Nanobody variants against a Eubacteriales universal stress protein

The target, a universal stress protein family member from Eubacteriales, or possibly one domain of it: MYIKDNIMVCVTQQKTCERLISNGSRLKESFGSELYVIHVVKDGDNFLYDDKEPDALQYLFNISKEAGAELTVLRSDDVVETLKTFAKEKSIGHIVLGEPPKTRKACVIDDLIVSLPQSKFHVIPAN

The starting nanobody: QWQLVESGGGLVQAGGSLRLSCTASGFISRIRLSGWYRQTAGNEREWVAMIRSSGKIIYADSVKGRFTISRDNAKNTVYLQMNSLKPEDTAVYYCATPGPGVPFQTSWGQGTPVTVSS

This is the structural model for those sequences.
């Protein structure tokens, strides 16, 4: 009855999203699971930190579709709670994330690990 | 290999205090995230207090102002000072950290039971 092997790819930057989605796609093929790509941006921030928001979102949509993924884009000031809620709703067992700079973005990953302690976290190096 | 060992639990009257300790051994110097969880019968483990990689501390709303987490890096030990204890704080308390490996999975200690009597 219970299978929680679905995959969530959390993208934040256009320059890294293809690499992250590719990692998620390999997991999807290995497990036969559903693949979700999610981008959560705070109020006031640009999607994918790109000045040309419509072009960036179209790019993300295209590479997500090519990977067989369902894309969700949300604006929320509570990124961790949003990701936690999504992960529970979609029965996520694997979370794919980009590695943050040591000193600045670690708190989202830390908080998410703490909030979803049964998930497996695939933190992908910047290069 | 490495392990987490909790201690300090026990029976205490409501309004009392306990100090929990969690000592890590082995190859854990690369892991900077530390936290405490608790679990009551029939429920999932819930986080209680956490020290982020940055050193910033957060608490669950149910324990703010009553519990204090701290860390002694020289001793690889994390503490949870629990004051003004209530019967609803009764649980098995676990310390936790992301384990080594790829993908990362949370590693747990054995747990230390805390019972708060009214």
């Amino acid at each position: 009855m219970y299978i929680k092997d679905n995959i969530m790819v959390c993208v934040t930057q256009q320059k890294t999203c293809e690499r992250l989605i590719s990692n998620g796609s390999r997991l999807k093929e290995s497990f036969g699971s559903e693949l979700y790509v999610i981008h959560v941006v705070k109020d006031g921030d640009n999607f994918l930190y790109d000045d040309k928001e419509p072009d960036a979102l179209q790019y993300l949509f295209n590479i997500s579709k090519e990977a067989g993924a369902e894309l969700t884009v949300l604006r929320s000031d509570d990124v961790v709670e949003t990701l936690k809620t999504f992960a529970k709703e979609k029965s996520i067992g694997h979370i794919v994330l980009g590695e943050p700079p040591k000193t600045r973005k670690a708190c989202v990953i830390d908080d998410l690990i703490v909030s979803l302690p049964q998930s497996k976290f695939h933190v992908i190096p910047a290069n | 290999q490495w392990q987490l060992v909790e201690s300090g639990g026990g029976l205490v009257q409501a309004g009392g205090s306990l100090r929990l300790s969690c000592t890590a051994s082995g190859f854990i110097s690369r892991i900077r995230l530390s936290g405490w969880y608790r679990q009551t019968a029939g429920n999932e483990r819930e986080w209680v207090a956490m020290i982020r990689s940055s050193g910033k501390i957060i608490y669950a709303d149910s324990v703010k102002g009553r519990f204090t987490i701290s860390r002694d890096n020289a001793k690889n030990t994390v503490y949870l000072q629990m004051n003004s204890l209530k019967p609803e704080d009764t649980a098995v308390y676990y310390c936790a950290t992301p384990g080594p490996g790829v993908p990362f999975q949370t590693s747990w200690g054995q747990g230390t039971p805390v019972t708060v009597s009214s």

The site ran from a target helix bearing Asp110, Asp111, Ile113 and Val114, through a loop at Pro117, to a strand spanning Lys120 to Val123. The binder's Leu33, Trp47, Met50 and Pro98 covered the helix's hydrophobic residues, while Arg52 and Ser53 met its aspartates. Binder Tyr37, Thr106 and Trp108 gathered around the loop, and CDR3 residues 103 to 105 lay along the strand. Numbering is sequential along each chain and follows no antibody scheme. Every structure and binding outcome here was computed rather than measured.

The first mutant paired I58Y in CDR2 with T106F in CDR3, and it ranked worse than the start. Ile58 had only grazed target Asp111, whereas Thr106 had rested against target Pro117 and hydrogen-bonded to its backbone. Phenylalanine lacks the hydroxyl for such a bond, but the mutant could not be placed reliably, and neither swap could be blamed alone.

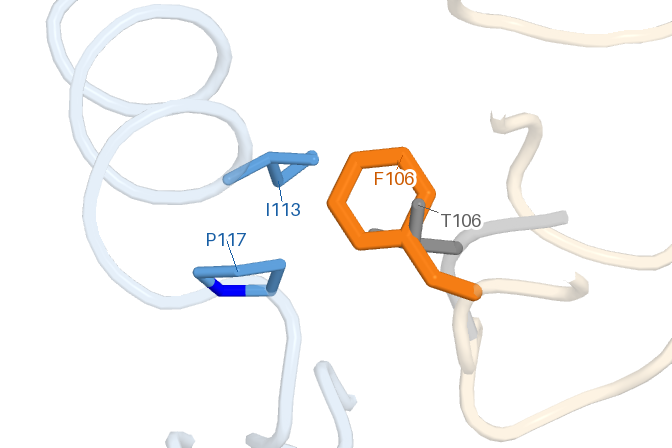
T106F is shown near target Ile113 and Pro117, with the old side chain gray, the new one orange and target residues blue. These views use one predicted model apiece and draw its polar contacts as dashes; the text goes by what most predictions agree on, which may be fewer bonds.

L33Q in CDR1 gave a predicted loss against the start. Leu33 had lain against target Asp110, Ile113 and Val114, and the glutamine version had no dependable pose. A polar amide probably suited this largely hydrophobic patch less well.

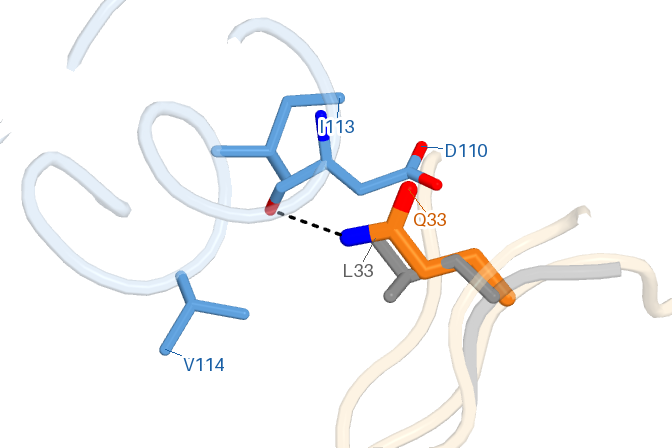
L33Q is shown beside target Asp110, Ile113 and Val114.

R30S and I31V, made together in CDR1, scored above the start, and this mutant became the incumbent. Neither position held a steady target contact before or after, but the binder shifted. Its Arg52 traded a salt bridge with target Asp111 for one with Asp78 and reached Val80, while its Met50 met target Ser115. Binder Leu33 left target Ile113, and binder Trp47 left target Val114. The smaller side chains may have let CDR1 settle differently, though their separate effects were unknown.

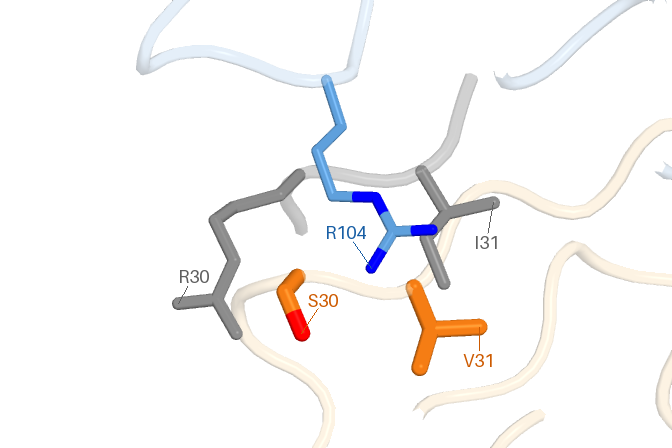
R30S and I31V are shown near target Arg104, with the old binder laid onto the new pose.

With T106S, predicted binding was far weaker than the incumbent's. In the shifted pose, Thr106 had hydrogen-bonded to the backbone of target Ile113 while touching Pro117. The serine mutant yielded no trustworthy complex. Since serine keeps the hydroxyl, threonine's methyl group probably mattered, either for packing or for orienting the bond.

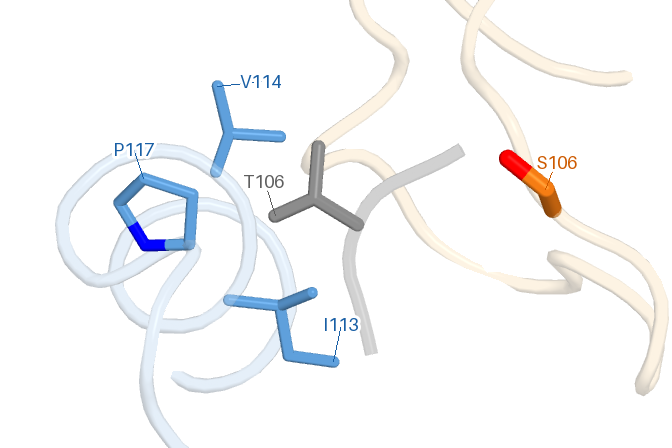
T106S is overlaid on the earlier pose, with target Ile113, Val114 and Pro117.

S53W in CDR2 ranked far worse. Ser53 had hydrogen-bonded to target Asp111 through both backbone and side chain. The mutant's placement was uncertain, but a bulky indole would remove the hydroxyl and could crowd this close polar contact.

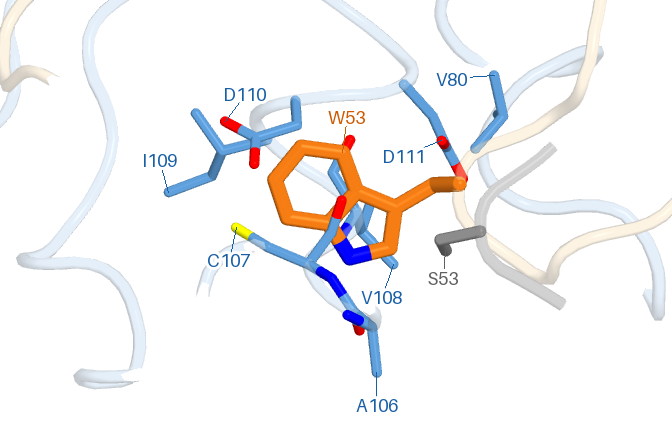
S53W is overlaid on the earlier pose, with target Val80 and Ala106 through Asp111.

F104L in CDR3 brought a predicted gain and was carried forward. Phe104 had contacted target Ile113 and Val123 and made a backbone-to-backbone hydrogen bond with Phe121. Leucine gave up Val123 but kept the rest, and the binder's neighboring Pro103 came against target Phe121. A smaller, more flexible hydrophobic side chain may have let CDR3 sit more snugly along the strand.

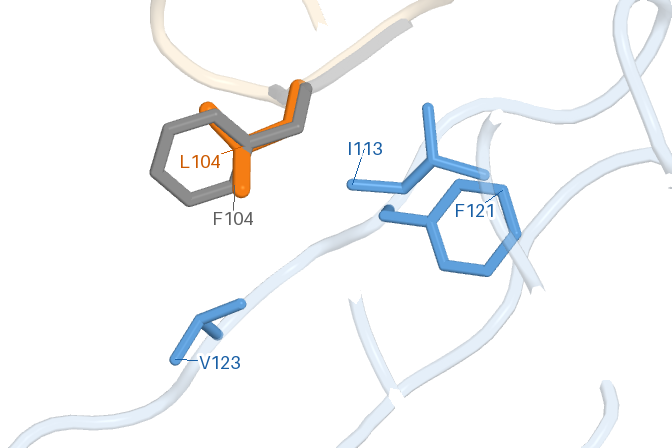
F104L is shown among target Ile113, Phe121 and Val123.

The I58S mutant ranked better and took over as the incumbent. Neither isoleucine nor serine touched the target steadily here, yet the pose moved again. Binder Arg32 gained a salt bridge to target Glu99 and contact with Ile109, and binder Leu33 met target Asp110. Meanwhile, binder Arg52 left target Asp78, Val80 and Glu81. The benefit seemed to come from this repositioning, although the contacts did not show why serine caused it.

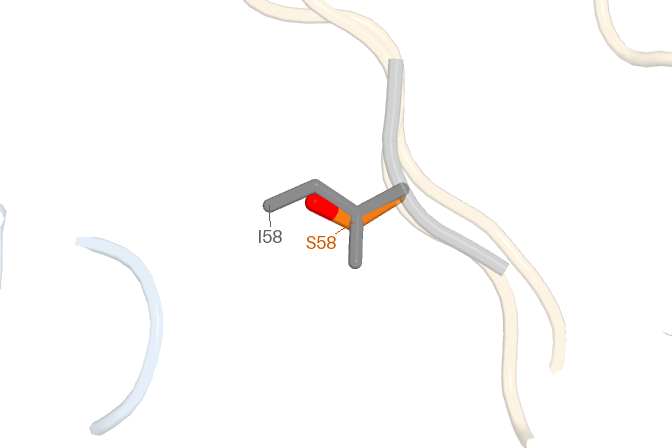
I58S is shown with the old binder laid onto the new pose and no target residue near enough to draw.

R32L in CDR1 scored below the incumbent. Arg32 had bridged to target Glu99 and Asp110 and leaned on Ile109, whereas leucine found no lasting contact. Salt bridges from binder Glu44 to target Lys88 and from binder Arg52 to target Asp110 also disappeared. New hydrogen bonds from binder Ser53 to that aspartate apparently could not make up for removing a positive charge from an acidic patch.

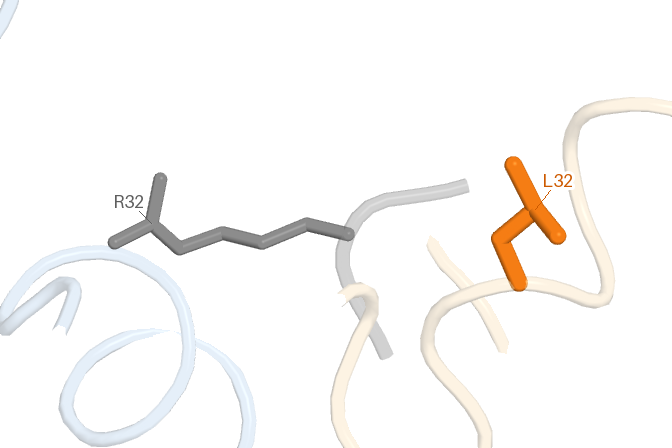
R32L is shown with the old binder laid onto the new pose and no target residue within drawing range.

Predicted binding was weaker with L104V. Valine kept the backbone bond to target Phe121 but rested on Ile113, where the incumbent's leucine had rested on Phe121 itself. The binder shifted, its Arg32 losing target Glu99 and Ile109 and its Arg52 returning to target Asp78 and Val80. Valine's shorter, beta-branched side chain may have fitted the strand less well.

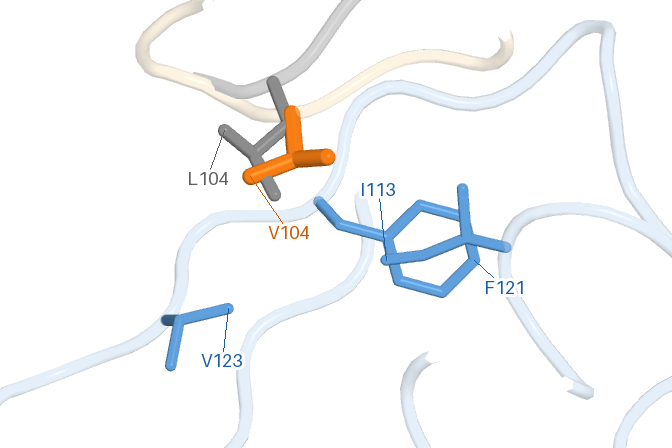
L104V is shown among target Ile113, Phe121 and Val123.

M50F in CDR2 left predicted binding about level, and the incumbent kept methionine. Met50 had touched target Asp110 and Val114, while phenylalanine touched only Val114. Hydrophobic cover for that valine seemed to be the main requirement, and either residue could supply it.

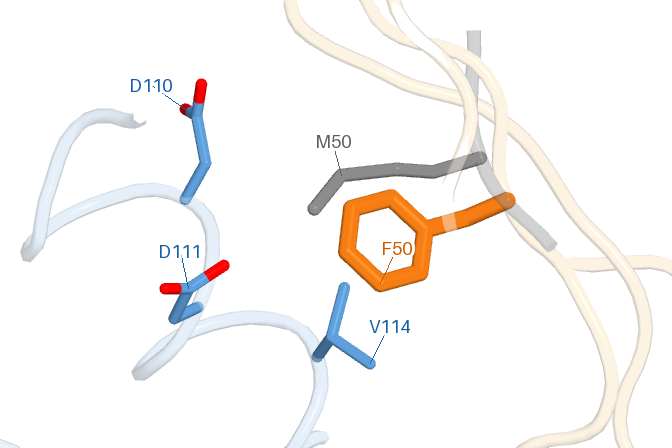
M50F is shown beside target Asp110, Asp111 and Val114.

Combining L104V with T106K produced a large predicted loss. Leu104 had held target Phe121, and Thr106 had packed against target Pro117 and bonded to its backbone; no reliable pose emerged for their replacements. Because L104V alone had cost less, the long, charged lysine probably added to the damage at a spot suited to a compact residue.

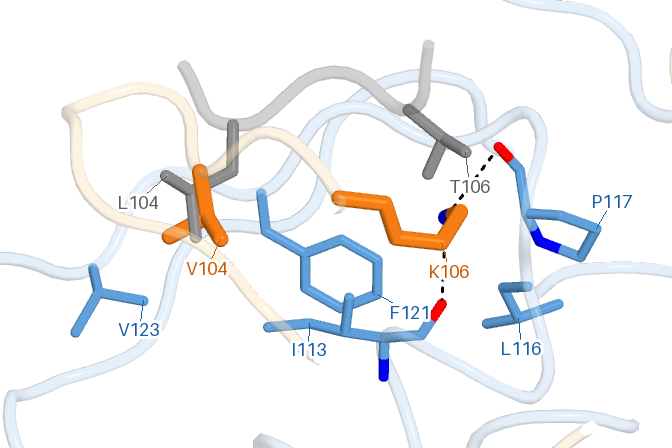
L104V and T106K are shown with target Ile113, Leu116, Pro117, Phe121 and Val123.

L33H ranked worse than the incumbent. Leucine had contacted target Asp110 and Val114, whereas histidine lay against Cys107 and Asp110 and hydrogen-bonded to Asp110 and Asp111. The pose changed, and binder Arg32 lost target Glu99, Ile109 and Asp110. The added hydrogen bonds appeared to be worth less than the hydrophobic contact and salt bridges given up.

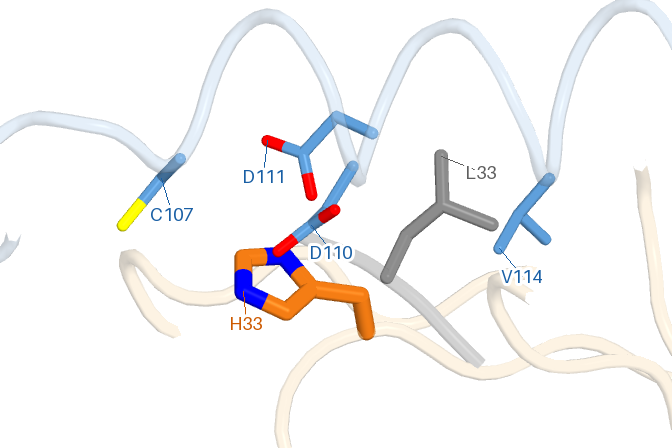
L33H is shown with target Cys107, Asp110, Asp111 and Val114, the old binder laid onto the new pose.

Q105F in CDR3 scored far below the incumbent. Gln105 had lain against target Lys120, and the mutant could not be positioned with confidence. A flexible polar side chain may have been a better neighbor for that lysine than a rigid aromatic ring.

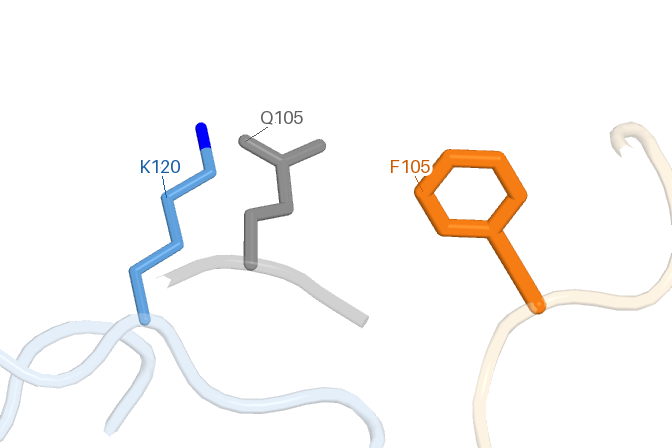
Q105F is overlaid on the earlier pose, beside target Lys120.

V102D, also in CDR3, made predicted binding far weaker. Val102 had no consistent target contact and the mutant had no settled pose, so contacts did not explain the result. An added negative charge might have disturbed the loop's shape.

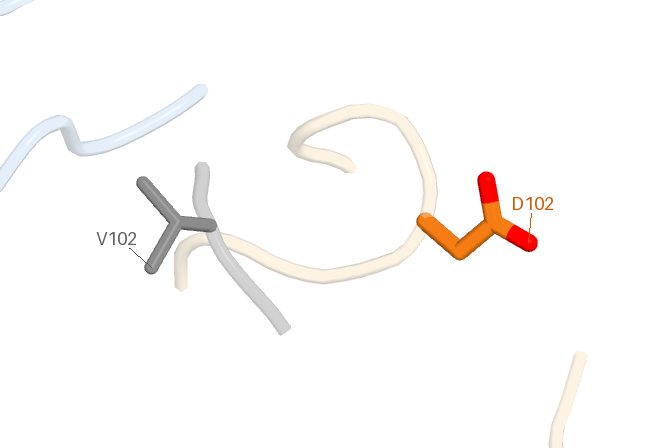
V102D is overlaid on the earlier pose, with no target residue close enough to draw.

R32N together with Q105N ranked far worse. Arg32 had engaged target Glu99, Asp110 and Ile109, and Gln105 had reached target Lys120. Asparagine is shorter than either and cannot form salt bridges, but the mutant's geometry was unresolved and the loss could not be divided between the swaps.

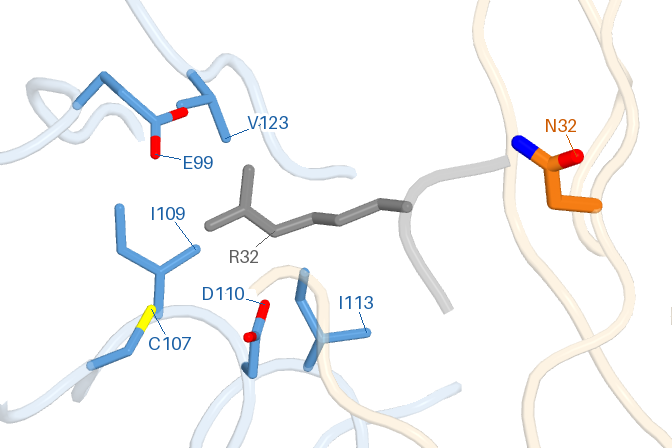
R32N is overlaid on the earlier pose, with target residues including Glu99, Ile109 and Asp110.

The best design overall carried R30S, I31V, I58S and F104L, had a confidently predicted interface, and ranked far better than the start: QWQLVESGGGLVQAGGSLRLSCTASGFISSVRLSGWYRQTAGNEREWVAMIRSSGKISYADSVKGRFTISRDNAKNTVYLQMNSLKPEDTAVYYCATPGPGVPLQTSWGQGTPVTVSS

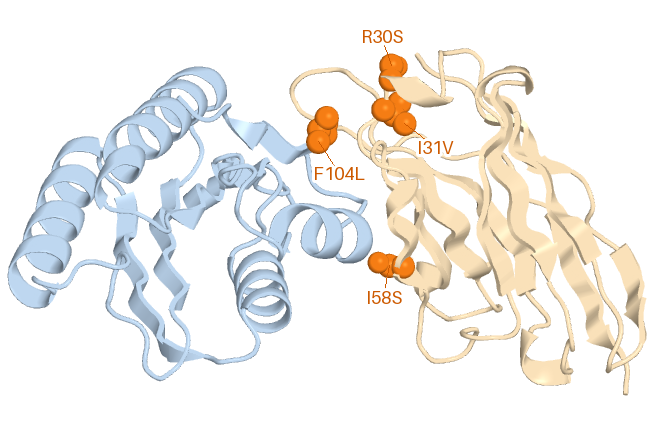
The whole final complex is shown with the target pale blue, the binder pale orange and the side chains that differ from the start as orange spheres.

Around the target helix, the predictions favored positive charge beside hydrophobic cover. Binder Arg32 paired with target Glu99 and Asp110, binder Arg52 shared that aspartate, and binder Glu44 added a salt bridge to target Lys88. The binder's Leu33, Tyr37, Trp47 and Met50 enclosed target Val114, with phenylalanine tolerated at position 50. Target Pro117 was best served by the binder's compact, hydrogen-bonding Thr106, alongside Tyr37 and Trp108. Along the strand, the preferred binder had Pro103, leucine at 104 with its backbone bonded to target Phe121, and glutamine at 105 against target Lys120.

Away from direct contact, the predictions favored Ser58 and the Ser30 and Val31 pair in the binder, apparently for their effect on its pose. They argued against removing the charge at 32, polar residues at 33, tryptophan at 53, aspartate at 102, valine at 104, phenylalanine at 105, and replacing Thr106, even with serine.